The chemical problem at this site is to grip a largely nonpolar surface where small alanines and glycines lie among bulkier side chains, with lysines and glutamates nearby. The target is a domain from a Terrabacteria group response regulator, a protein combining a CheY-like receiver with a winged-helix DNA-binding domain. All structures and effects described here come from computational prediction, and none is measured.

Target sequence: MEFELLAVLAAGSGEAISRSTLLKKVWGYDGNGDTRLVNVHIQRLRAKVEDDPEKPQIIVTVRGIGYKFVTPSPLSGQTA

Starting antibody Fv: VH: DVQLQESGPGLVKPSQSLSLTCTVTGYIITQYQLWNWIRQFPGNKLEWMGYIFVIGYTSYNPSLKSRISITRDTSKNQFFLQLNSVTTEDTATYYCAIMDGADWYWGQGTLVTVSA VL: DIVLTQSPTIMSVSPGEKVTLTCSASSSVSSNFFYWYQQKPGSSPKVWIYSASKLASGVPARFSGSGSGTSYSLTISSMEAEDAASYFCLQGSVGLWTFGGGTKLELK

Antibody residues are marked HC (heavy chain) or LC (light chain) and numbered sequentially along each chain, without an antibody numbering scheme. Unmarked residues belong to the target. The parent sequence is the best design so far.

## Variant 1: HC Y32W

With HC Y32W in CDR-H1, predicted binding goes up. HC Tyr32 rests against the target's Phe69 and Pro72, and tryptophan keeps both while reaching Val49 and Ile58. Its larger ring probably covers more of this nonpolar patch. HC Ile28 also gains contact with Pro74. This variant becomes the parent sequence.

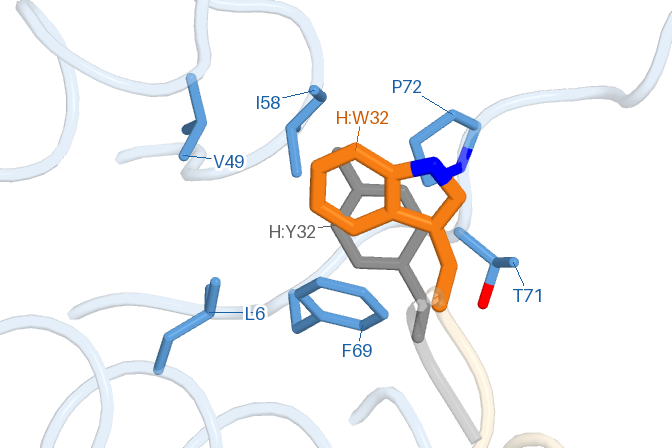
HC Y32W near Val49, Ile58, Phe69 and Pro72, with the old side chain gray, the new one orange and target residues blue. Throughout, dashed lines are the polar contacts of just the one model drawn; only those that persist from model to model count as bonds in the text.

## Variant 2: HC V54W and LC Y35L

Once HC V54W and LC Y35L are in the sequence, affinity is expected to be lower. In the parent, HC Val54 in CDR-H2 touches Phe3, while LC Tyr35 in CDR-L1 hydrogen-bonds to Ser13 and the Ala11 backbone. Leucine cannot make those bonds, and tryptophan may crowd Phe3. No reliable complex emerges, and either change could be responsible.

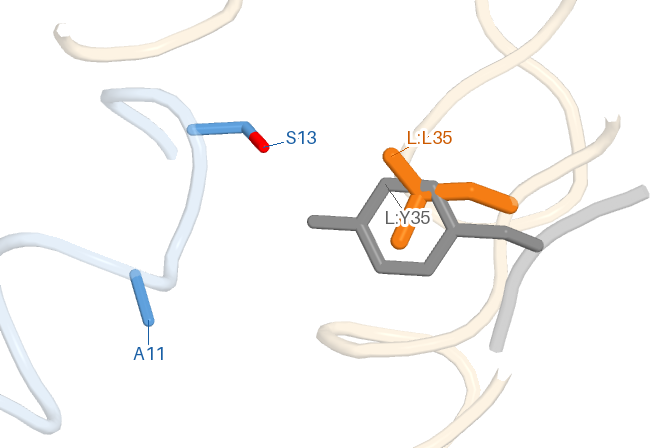
LC Y35L beside target Ala11 and Ser13.

## Variant 3: LC F33Y

Once LC F33Y is made, the modelled interaction is severely undermined. LC Phe33 in CDR-L1 nestles among Val8, Ala11, Gly12, Ile17 and Lys25. Tyrosine adds only a hydroxyl, which may be hard to accommodate in these particular surroundings. The variant's placement is too uncertain for contacts to explain the loss.

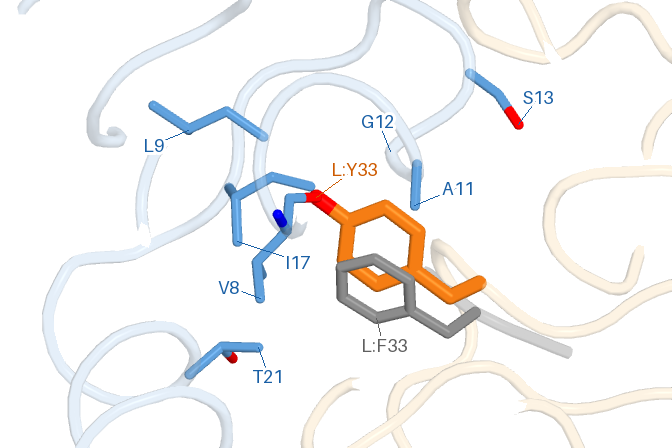
LC F33Y, overlaid on the parent's pose, near Val8, Ala11, Gly12 and Ile17.

## Variant 4: HC W32N

The computed effect of HC W32N on binding is strongly unfavorable. The binding arrangement becomes uncertain, and small, polar asparagine presumably cannot replace the ring spanning Val49, Ile58, Phe69 and Pro72. The order here, tryptophan above tyrosine above asparagine, suggests that broad nonpolar coverage matters.

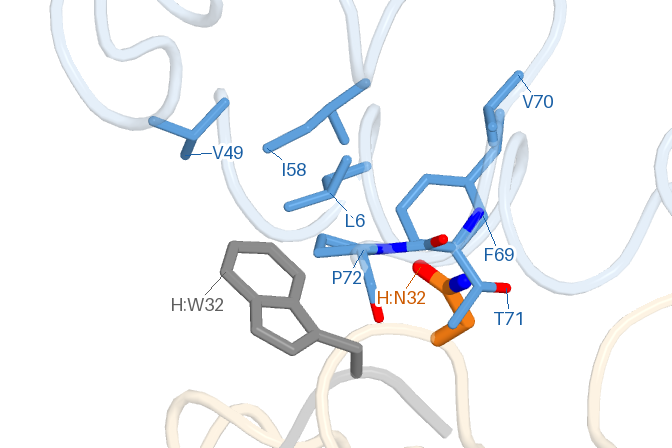
HC W32N, overlaid on the parent's pose, near Val49, Ile58, Phe69 and Pro72.

## Variant 5: LC F33L

The LC F33L variant is predicted to be a much weaker binder than its parent. It finds no convincing position on the target. Leucine remains hydrophobic but lacks the flat ring that lies among Val8, Ala11, Gly12, Ile17 and Lys25, so shape appears to matter as well.

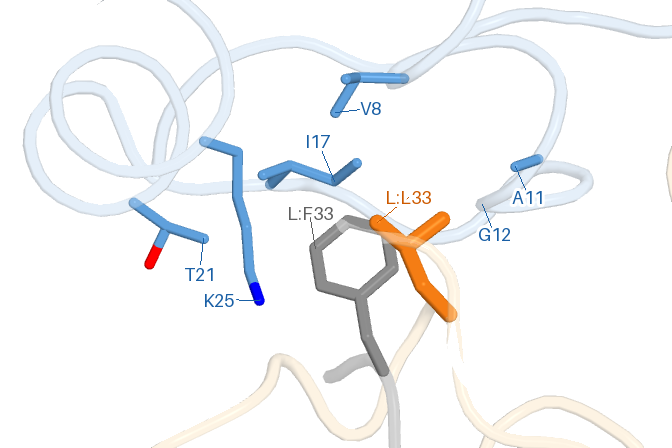
LC F33L among Val8, Ala11, Gly12, Ile17 and Lys25.

## Variant 6: LC S30I

Predicted binding goes down with LC S30I. LC Ser30 in CDR-L1 only grazes Thr21 and Lys25, and isoleucine leaves the docking unresolved. A branched, nonpolar group may suit this polar edge poorly, although such light contacts offer little evidence.

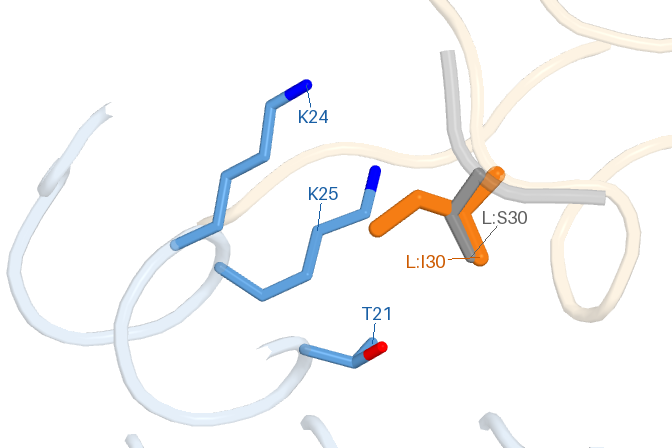
LC S30I near Thr21, Lys24 and Lys25.

## Variant 7: HC G101D

With HC G101D in the sequence, expected affinity is far lower. HC Gly101 in CDR-H3 brushes Ser13 and Gly14, while the aspartate variant cannot be placed dependably. There may be little room for a side chain, or the loop may need a backbone conformation that glycine adopts easily.

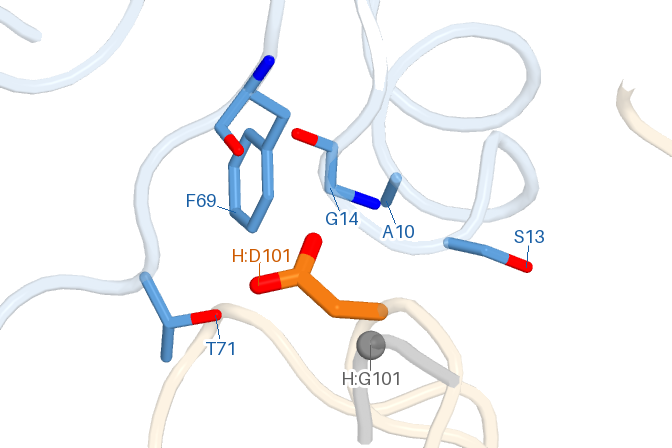
HC G101D, overlaid on the parent's pose, near Ser13 and Gly14.

## Variant 8: HC G101N and LC W97L

Making HC G101N and LC W97L undermines the modelled interaction. Asparagine again adds bulk beside Ser13 and Gly14, this time without charge, while leucine removes the CDR-L3 ring that covers Ala11. The resulting geometry is uncertain. The loss fits a preference for HC Gly101, but the two effects cannot be separated.

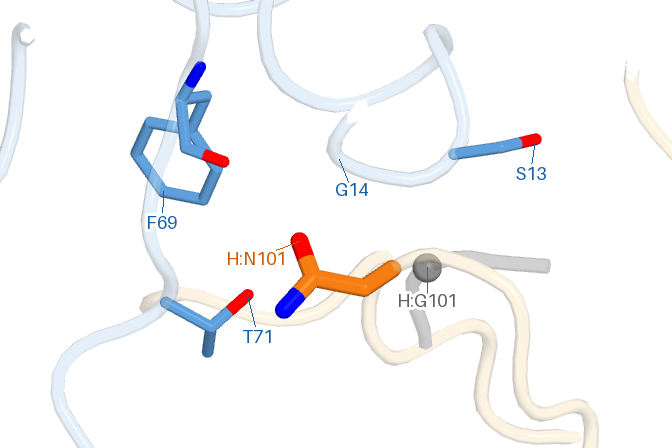
HC G101N near Ser13 and Gly14.

## Variant 9: HC I55F

HC I55F has a favorable computed effect on binding. HC Ile55 in CDR-H2 contacts Phe3, and phenylalanine keeps that contact while extending to Val49, plausibly filling out the same nonpolar patch that HC Trp32 reaches.

More distant contacts shift too, and may contribute. HC Tyr27 and HC Gln33 now meet Leu75, and HC Asp100 replaces HC Ile28 against Pro74. This variant is the new parent sequence.

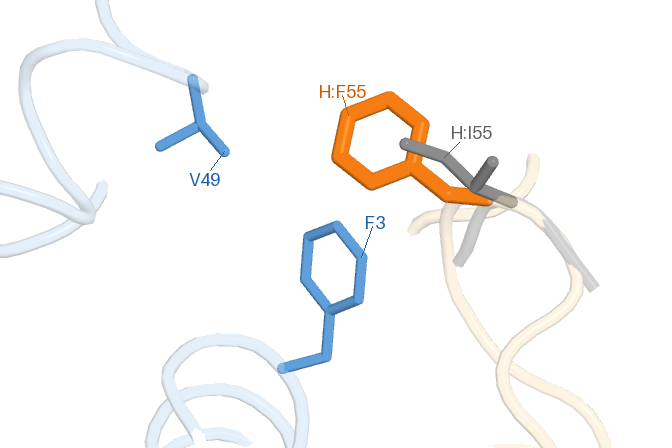
HC I55F beside Phe3 and Val49.

## Variant 10: HC Y51D

The HC Y51D variant is expected to bind far more weakly than its parent. HC Tyr51 in CDR-H2 covers Ala7, whereas aspartate makes no lasting target contact. A short, charged group is probably a poor partner for alanine's methyl.

Elsewhere, HC Tyr57 also leaves Ala7, HC Gln33 leaves Leu75 and HC Asp100 leaves Pro74. A new hydrogen bond from the HC Gly26 backbone to Ser76 evidently fails to compensate.

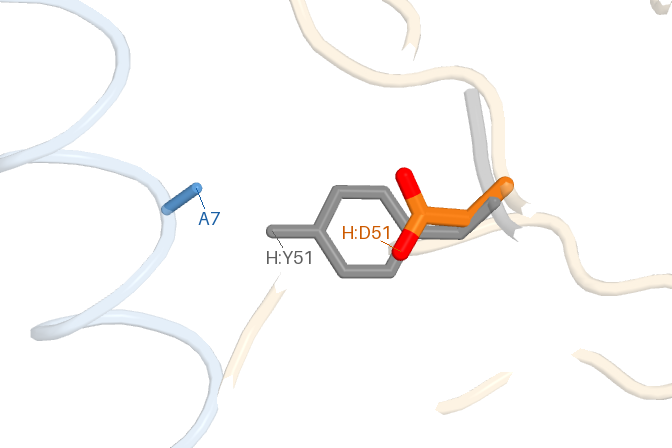
HC Y51D beside target Ala7.

## Variant 11: HC Y105T

With HC Y105T, predicted binding falls. HC Tyr105 in CDR-H3 lies against Leu75, which the shorter threonine scarcely reaches. The likely cost is lost nonpolar contact with that leucine.

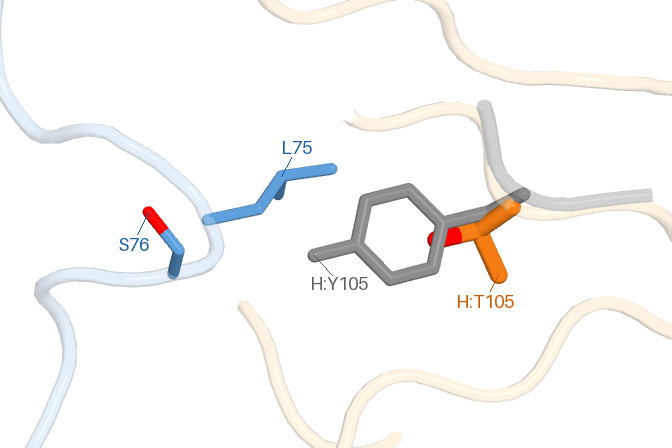
HC Y105T near Leu75 and Ser76.

## Variant 12: LC F33Y and LC Y35W

Once LC F33Y and LC Y35W are in the sequence, expected affinity is higher. LC Tyr33 retains the phenylalanine's contacts and adds a hydrogen bond to the Val8 backbone. LC Trp35 gives up the tyrosine's bonds to Ala11 and Ser13 and only skims those residues, while LC Val94 loses contact with Glu4.

LC F33Y alone fared very poorly in variant 3, so context matters. LC Trp35 may let the neighboring ring settle where its hydroxyl finds a partner. However, HC I55F has also arrived since then, and LC Y35W is not tested alone. Both changes pass into the parent sequence.

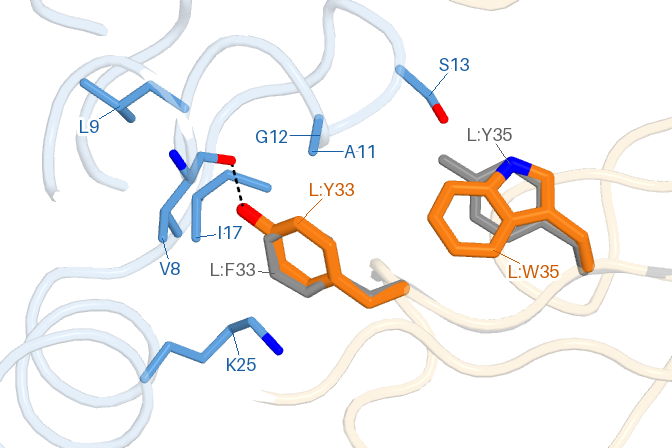
LC F33Y and LC Y35W near Val8, Ala11, Gly12, Ser13, Ile17 and Lys25.

## Variant 13: HC L34Y

HC L34Y greatly weakens the modelled interaction. HC Leu34 in CDR-H1 sits against Ala11, and tyrosine yields no trustworthy complex. Several antibody side chains already converge on this alanine, so a longer ring may simply not fit.

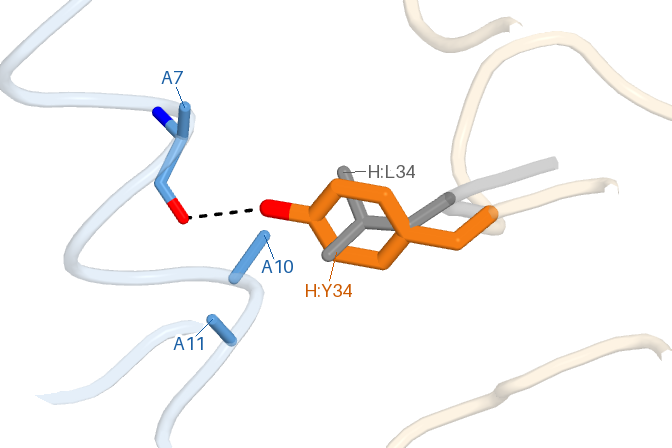
HC L34Y near Ala7, Ala10 and Ala11.

## Variant 14: HC F55I and LC Y33N

Together, HC F55I and LC Y33N have a strongly unfavorable computed effect. The first restores the isoleucine that earlier reached Phe3 but not Val49. The second removes the ring lying among Val8, Ala11, Gly12, Ile17 and Lys25. Both plausibly cost packing, but no settled arrangement emerges and their shares are unknown.

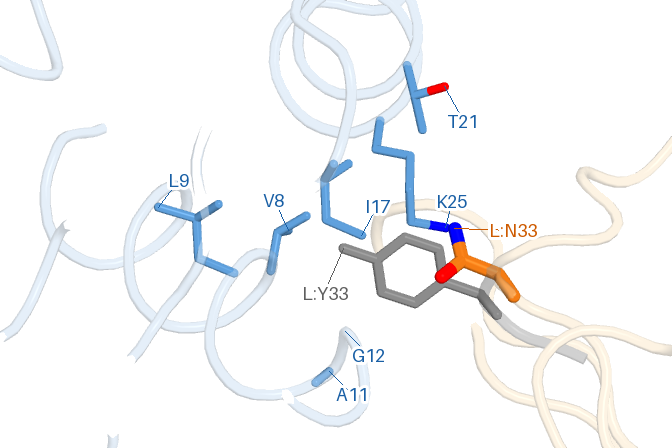
LC Y33N, overlaid on the parent's pose, near Val8, Ala11, Gly12, Ile17 and Lys25.

## Variant 15: HC G26I and HC I98D

The variant with HC G26I and HC I98D is predicted to be much the weaker binder. HC position 26 has no persistent target contact before or after. HC Ile98 in CDR-H3 lightly touches Leu75, and aspartate loses that contact.

HC Val2 and HC Gln33 also leave Leu75, and HC Tyr27 loses its packing on Gln78. New contacts with Phe3, Glu4 and Lys24 do not offset this. Either the added charge or the lost glycine flexibility could disturb the surface around Leu75.

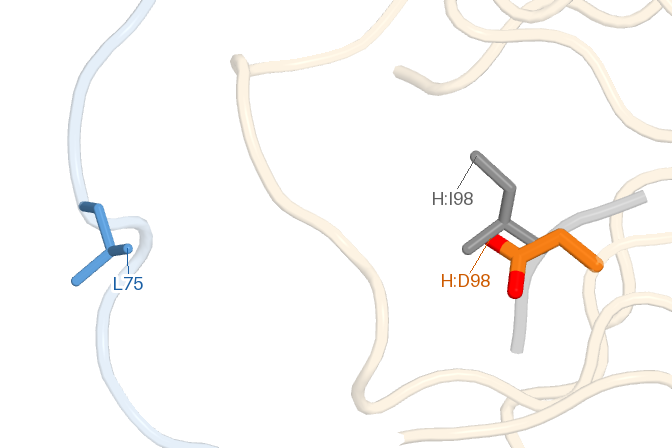
HC I98D beside target Leu75.

## The resulting design

The best design is variant 12, which carries HC Y32W, HC I55F, LC F33Y and LC Y35W. It has a confidently modelled interface and is predicted to bind far better than the starting antibody.

Final sequence: VH: DVQLQESGPGLVKPSQSLSLTCTVTGYIITQWQLWNWIRQFPGNKLEWMGYIFVFGYTSYNPSLKSRISITRDTSKNQFFLQLNSVTTEDTATYYCAIMDGADWYWGQGTLVTVSA VL: DIVLTQSPTIMSVSPGEKVTLTCSASSSVSSNYFWWYQQKPGSSPKVWIYSASKLASGVPARFSGSGSGTSYSLTISSMEAEDAASYFCLQGSVGLWTFGGGTKLELK

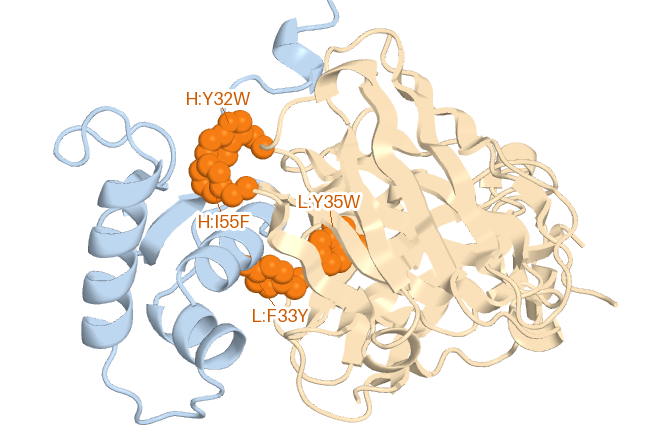
The final complex, with the target pale blue, the antibody pale orange and side chains that differ from the start shown as orange spheres.

## What this target wants

The predictions favor large aromatic side chains on the target's nonpolar patch: HC Trp32 across Val49, Ile58, Phe69 and Pro72, and HC Phe55 against Phe3 and Val49. They also favor HC Tyr51 over Ala7 and HC Tyr105 against Leu75. LC position 33 needs a ring between Val8 and Ile17, with tyrosine favored only in the design that also has LC Trp35 and HC Phe55.

Elsewhere, the predictions favor keeping HC Leu34 against Ala11, HC Gly101 beside Ser13 and Gly14, and LC Ser30 at the polar edge. The final model also has a salt bridge from LC Lys54 to Glu15 and hydrogen bonds from HC Tyr27 and HC Asp100, though no variant tests these. The changes to avoid are replacing the contact rings with small or charged side chains and adding bulk where the fit already appears close.